# Reading an antibody interface on an archaeal Roadblock/LAMTOR2 protein

How does an antibody grip a surface where oily side chains, small hydroxyl groups, exposed backbone and acidic residues lie close together? Covering nonpolar surface drives association, but each polar group buried along the way gives up water and needs a new partner. That is the problem posed by this site on a Roadblock/LAMTOR2 domain-containing protein from Archaea.

Target sequence: MADFAAIESILSEIERNEGVQNCVLVSLAGSFLAGTAPKGVYVDTFASMFAVVIGSADTVAAELKEGLHSVVISTSGGKCLVVRTGRKTVLALRLPASADPGKVEAAIEKYIPRIEESL

Starting antibody Fv: VH: EVQLVESGGGLVQPGGSLRLSCAASGFTFSDYQMHWVRQATGKGLEWVSGINDYGRTKYPDSVKGRFTISRENAKNSLYLQMNSLRAGDTAVYYCARLYFDVGHGYFAMDVWGQGTTVTVSS VL: DIQMTQSPSTLSASVGDRVTITCRASQSILFYLAWYQQKPGKAPKLLIYKVNILQSGVPSRFSGSGSGTEFTLTISSLQPDDFATYYCKQGYDGYTFGQGTKVEIK

The predicted pose of the binder on its target:
Amino acid sequence: MADFAAIESILSEIERNEGVQNCVLVSLAGSFLAGTAPKGVYVDTFASMFAVVIGSADTVAAELKEGLHSVVISTSGGKCLVVRTGRKTVLALRLPASADPGKVEAAIEKYIPRIEESL
Amino acid sequence: EVQLVESGGGLVQPGGSLRLSCAASGFTFSDYQMHWVRQATGKGLEWVSGINDYGRTKYPDSVKGRFTISRENAKNSLYLQMNSLRAGDTAVYYCARLYFDVGHGYFAMDVWGQGTTVTVSS
Amino acid sequence: DIQMTQSPSTLSASVGDRVTITCRASQSILFYLAWYQQKPGKAPKLLIYKVNILQSGVPSRFSGSGSGTEFTLTISSLQPDDFATYYCKQGYDGYTFGQGTKVEIK
Repeated sequence: MADFAAIESILSEIERNEGVQNCVLVSLAGSFLAGTAPKGVYVDTFASMFAVVIGSADTVAAELKEGLHSVVISTSGGKCLVVRTGRKTVLALRLPASADPGKVEAAIEKYIPRIEESL
Repeated sequence: EVQLVESGGGLVQPGGSLRLSCAASGFTFSDYQMHWVRQATGKGLEWVSGINDYGRTKYPDSVKGRFTISRENAKNSLYLQMNSLRAGDTAVYYCARLYFDVGHGYFAMDVWGQGTTVTVSS
Repeated sequence: DIQMTQSPSTLSASVGDRVTITCRASQSILFYLAWYQQKPGKAPKLLIYKVNILQSGVPSRFSGSGSGTEFTLTISSLQPDDFATYYCKQGYDGYTFGQGTKVEIK
């Protein structure tokens, strides 16, 4: 089974170092694996929606005959960057409105193999 | 045919321990969250524990610290170790599969076993 | 804990009647509501999830509605197979079931 203590440590590191307000790791089956949710939401139900988001985005990319890189959700309060972190998991990152999601996506690439090793 | 079959119920004294098992068949067990739900005689349903497909566990306060859910994916088996049992733990215990409908974004307990009876009495 | 309260506790009805069961949550659960049917000596059976989506194999006489804190299960024309106990369940924060509504033959 997954090493959740190791994964939580990695996600905390991302939050400290990369300007990420919260991040959650979720399986493509909708299961919450690790991380924190914004204040006022329940993490399991919040996290499961990112499996829905990435699944729909994968379908769009497949129709275009292209590979999905990431999804950006822009809201009045900020942004969420959603990326795959392996074959069966998704990382969602809550960002301030001023953030450049492309720069954050590049900055987190180094953490992805470490997350995969702990799954 | 998707099936869940509980076993391991019985009579136990207060303070005692019991281990329940649930045998799964007809689906890829390792892809699903699995849960325990109990029902005292003439009473409603109470969620007792869950374990997801990666092994993360959850418990309500009523059993936390006393009950431990686990799974053996190679054996298609779910377990509930129950310690420090009380009269209030007397119930039929069901195992349930938690299905995620990704199209609607909803977790549903879509398959249930027949239950196994635990009686805690002196 | 989010508490779920059903009404009525018991309902007497005849075949062909329209039956309505209400479920109230102690706080908003958005759309994280399901309905289960249970017959004596049997495990619960999923009927409806996400307020109004019928599980496969469930007859169209069953329907659900509501949002937030108040939800309704309706059986449009009660059939003999429908005499059972019905439970609502929230799935927003953990899982909490209502206390049940027993539908009996009049």

All structures and binding effects described here come from computation, and none has been measured. H: and L: mark the antibody's heavy and light chains, while residues without a prefix belong to the target. Numbering runs sequentially along each chain and follows no antibody scheme. Each change is made on the working design, the best so far, and compared with it.

## Design 1: H:K58R

What happens when one positive side chain replaces another in CDR-H2?

H:K58R is predicted to bind better and becomes the working design. The lysine lies against D44, on a target helix, and forms a salt bridge with it. Arginine keeps the bridge without the packing. Its broad guanidinium group may pair more favorably with the carboxylate, though the contacts alone do not explain the gain.

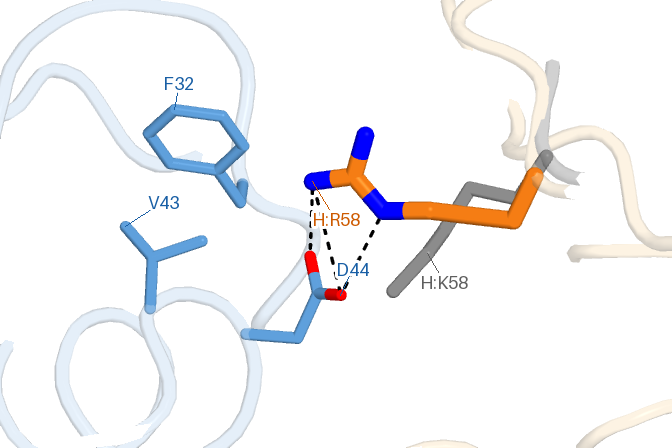
H:K58R near F32, V43 and D44, with the old side chain gray, the new one orange and target residues blue. Throughout, dashed lines are the polar contacts of just the one model drawn; the text goes by what most predictions agree on, which may be fewer bonds.

## Design 2: H:Y54R

Can arginine stand in for the tyrosine of CDR-H2?

H:Y54R scores below the working design. The tyrosine packs against A2, S27, L33 and L119, and its backbone hydrogen-bonds to that of A2. Arginine retains only the L33 contact, and the antibody shifts on the target. A flexible, charged side chain probably suits this largely nonpolar patch less well than a ring.

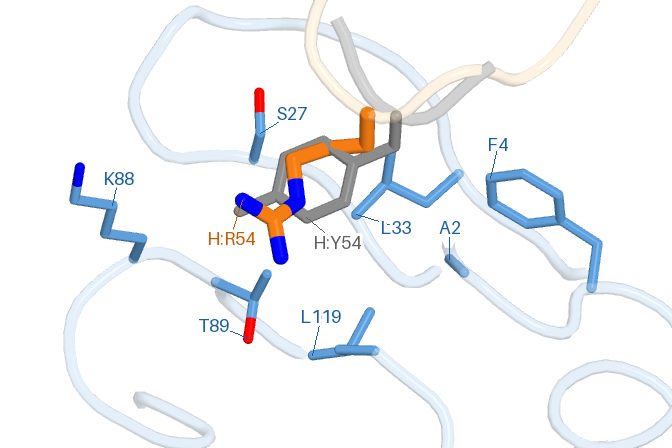
H:Y54R with A2, F4, S27, L33 and L119.

## Design 3: H:F107Y

What does adding a hydroxyl to this CDR-H3 ring do?

H:F107Y is predicted to be damaging. Phenylalanine rests on G30 and the helical S48. Tyrosine keeps G30 and hydrogen-bonds to the backbone of A29, G30 and S31, but loses S48. The new bonds may not repay the lost packing and the cost of stripping water from the hydroxyl.

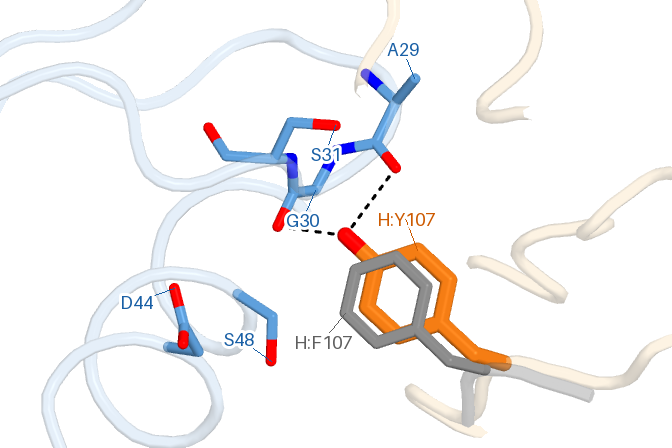
H:F107Y with A29, G30, S31 and S48.

## Design 4: H:R56S

How does a small polar residue fare in place of this CDR-H2 arginine?

H:R56S is expected to be a weaker binder. Arginine packs along F4, F32 and L33, forms a salt bridge with E8 and hydrogen-bonds to the L33 backbone. Serine reaches only F4. Contacts appear elsewhere (H:D31 with K88, H:D53 with S27, H:Y54 with T89), but apparently cannot replace a side chain that serves both nonpolar and charged neighbors.

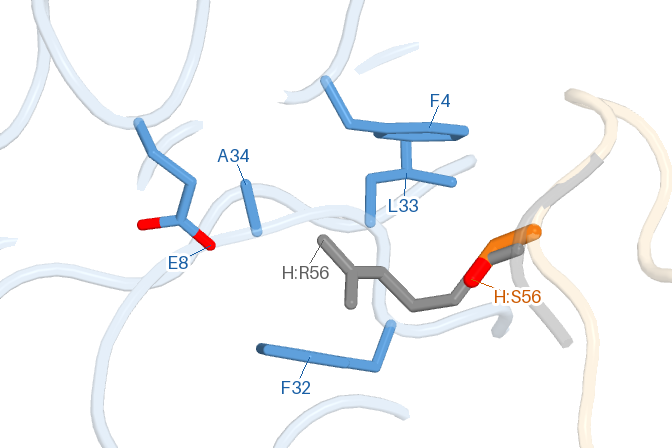
H:R56S with F4, E8, F32 and L33.

## Design 5: L:D93L

Does it matter if an acid in CDR-L3 becomes hydrophobic?

L:D93L is predicted to be tolerated, with no clear gain, and is not kept. Aspartate and leucine both lean on Y42, in a target loop, which suggests that this contact does not depend on charge.

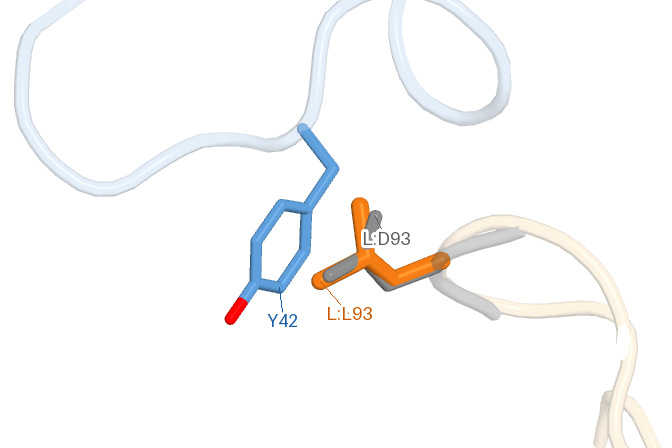
L:D93L beside Y42.

## Design 6: H:D53L

What about the same swap in CDR-H2?

H:D53L is predicted to bind far worse. Aspartate hydrogen-bonds to S31, whereas leucine only grazes M1, S27 and S31. Leucine has no polar side-chain atoms, so it likely leaves the serine without a partner while offering little packing in return.

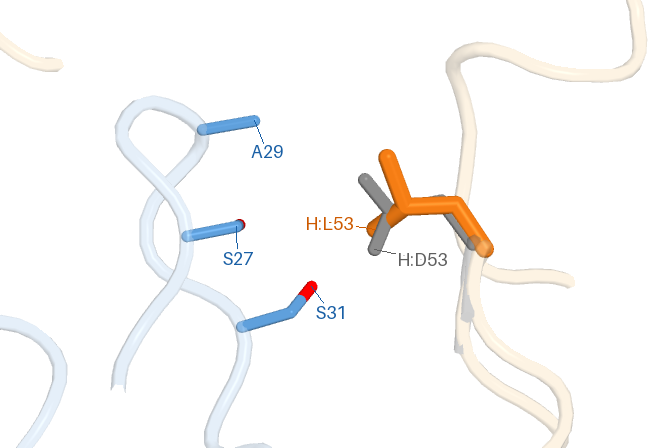
H:D53L with S27, A29 and S31.

## Design 7: H:Y54V

How does a compact hydrophobic residue compare with tyrosine?

H:Y54V scores far below the working design. Valine touches F4 and L33 but gives up S27, L119 and the contacts with A2, including the backbone bond. Elsewhere, H:R56 loses F32 and H:V102 loses V52, while L:Y32 picks up M49. Hydrophobicity alone seems insufficient without the ring's reach.

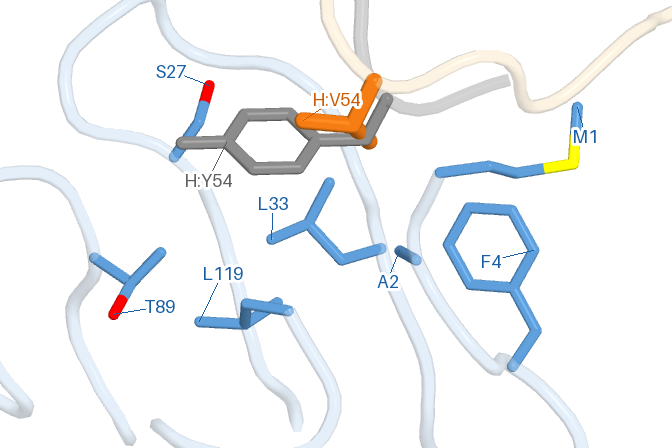
H:Y54V with A2, F4, S27, L33 and L119.

## Design 8: L:Y32D

What follows from trading a CDR-L1 ring for an acid?

The prediction for L:Y32D is a weaker binder. Tyrosine packs against the helical T45, while aspartate makes no lasting contact with the target. H:V102 also loses V52. The extra heavy-chain contacts seen in design 4 reappear, but seemingly do not offset the lost packing.

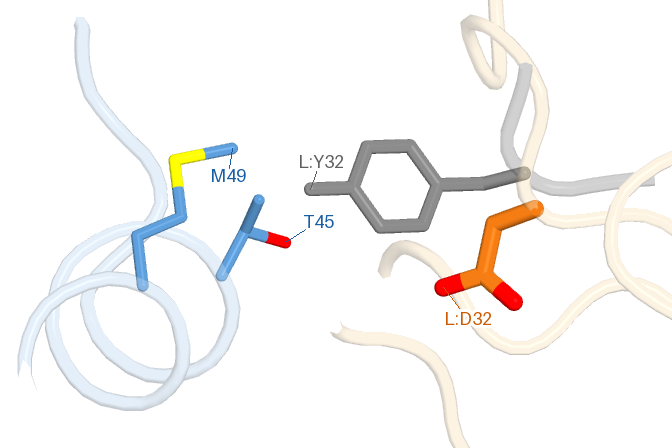
L:Y32D with T45 and M49.

## Design 9: L:D93E

Does lengthening the CDR-L3 acid make a difference?

L:D93E scores about level with the working design and is set aside. Glutamate rests against Y42 just as aspartate does, and its extra methylene finds no new partner.

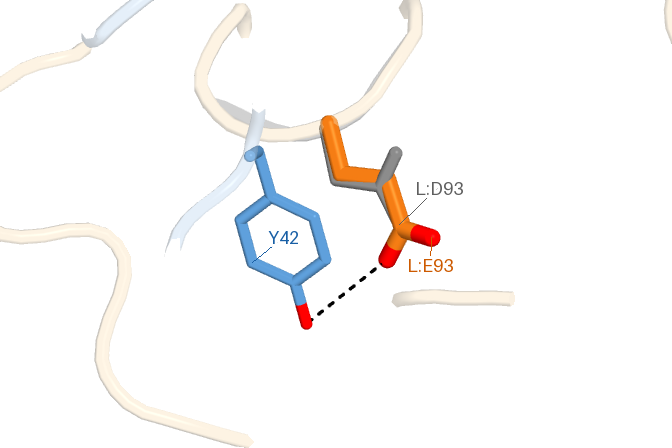
L:D93E beside Y42.

## Design 10: H:D53E

And what does lengthening the CDR-H2 acid do?

H:D53E is predicted to be advantageous and joins H:K58R in the working design. Glutamate preserves the hydrogen bond to S31 and adds one to S27, on a target strand. The longer side chain plausibly lets the carboxylate bridge the serines.

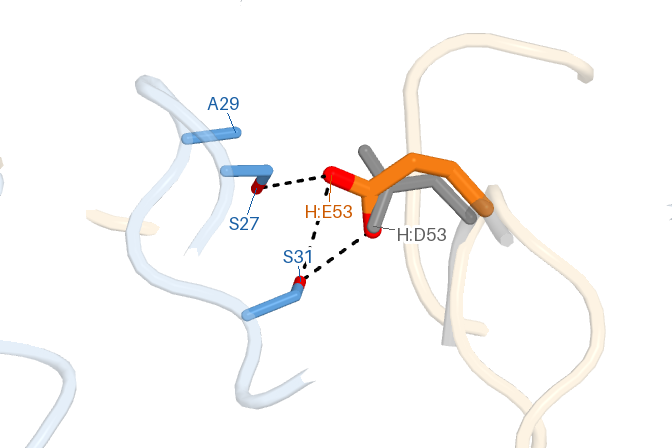
H:D53E with S27, A29 and S31.

## Design 11: L:D93G

What if the side chain at L:93 is removed altogether?

L:D93G is expected to be a stronger binder, so it is carried forward. Glycine makes only glancing contact with Y42, but the framework residue L:I2 now packs against that ring. Since leucine and glutamate make little difference here, the benefit may come from freed space or backbone flexibility more than from losing the charge.

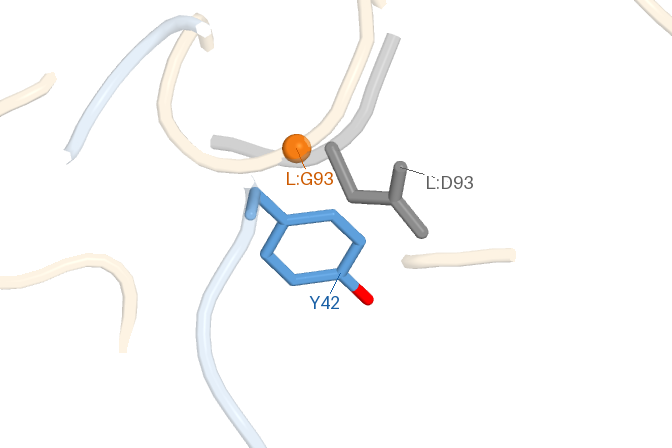
L:D93G beside Y42.

## Design 12: L:Y92W

How does a larger ring fare at the neighboring CDR-L3 position?

L:Y92W leaves predicted binding essentially unchanged, and the tyrosine stays. Both residues pack on Y42 and T45 and hydrogen-bond to T45 through their backbone. Tryptophan also reaches M49, but that added contact brings no evident benefit.

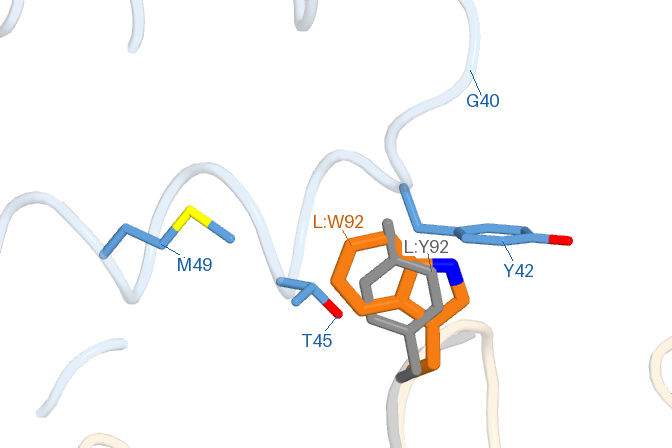
L:Y92W with Y42, T45 and M49.

## Design 13: H:E53Y

Can tyrosine take over from the CDR-H2 glutamate?

H:E53Y is predicted to be severely damaging. The hydrogen bonds to S27 and S31 disappear, and the ring merely brushes M1, S27 and K88. Although tyrosine has a hydroxyl, its rigid bulk probably cannot place that group where the carboxylate sits.

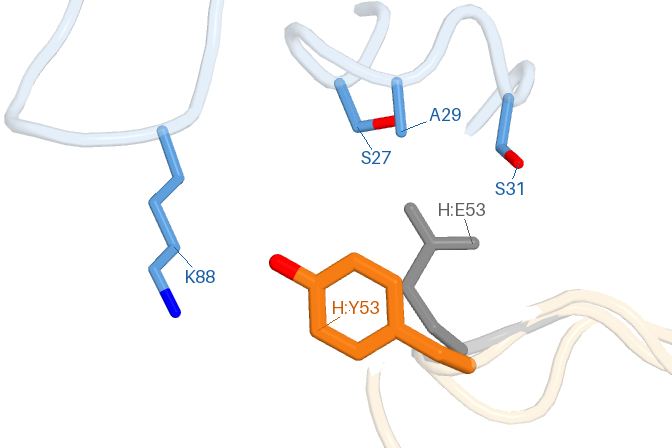
H:E53Y with S27, S31 and K88.

## Design 14: H:Y54Q

What does a neutral, polar side chain do at H:54?

H:Y54Q is predicted to bind much worse. Glutamine holds on to L33 but loses A2, F4, S27 and L119, along with the backbone bond to A2. A new contact between H:R71 and M1 does not rescue it. Arginine, valine and glutamine differ in charge and polarity yet all score lower, pointing to the broad ring as the likely requirement.

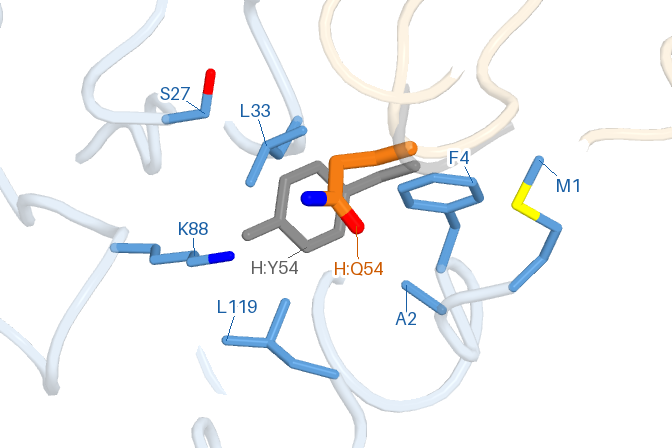
H:Y54Q with A2, F4, S27, L33 and L119.

## The resulting antibody

The best design combines H:K58R, H:D53E and L:D93G. It is predicted to bind far better than the starting antibody, and its interface is modelled with confidence.

Final sequence: VH: EVQLVESGGGLVQPGGSLRLSCAASGFTFSDYQMHWVRQATGKGLEWVSGINEYGRTRYPDSVKGRFTISRENAKNSLYLQMNSLRAGDTAVYYCARLYFDVGHGYFAMDVWGQGTTVTVSS VL: DIQMTQSPSTLSASVGDRVTITCRASQSILFYLAWYQQKPGKAPKLLIYKVNILQSGVPSRFSGSGSGTEFTLTISSLQPDDFATYYCKQGYGGYTFGQGTKVEIK

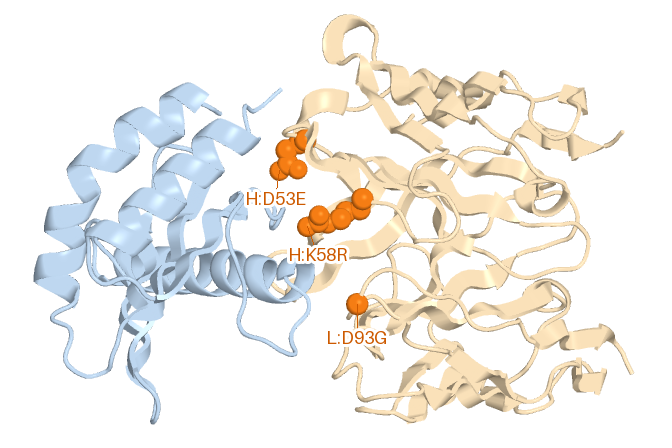
The whole final complex, with the target pale blue, the antibody pale orange and side chains that differ from the start as orange spheres.

## What this target wants from a binder

The predictions favor an interface built around CDR-H2. H:E53 supplies a carboxylate long enough to reach S27 and S31, and H:Y54 spreads a ring across A2, F4, L33 and L119. Arginine at H:56 covers F4, F32 and L33 while pairing with E8, and arginine at H:58 pairs with D44. H:Q33, H:N52 and H:F100 also contact the loop from A29 to F32, though their importance is untested.

Beyond CDR-H2, the predictions favor phenylalanine at H:107 against G30 and S48, and tyrosine at L:32 against T45. Either tyrosine or tryptophan serves at L:92, while glycine is preferred at L:93, where it may help L:I2 meet Y42.

They argue against leucine or tyrosine at H:53, giving up the ring at H:54, cutting H:56 back to serine, adding a hydroxyl at H:107 and placing aspartate at L:32. On this surface, extra contacts do not by themselves improve predicted binding, especially when they come at the expense of existing packing.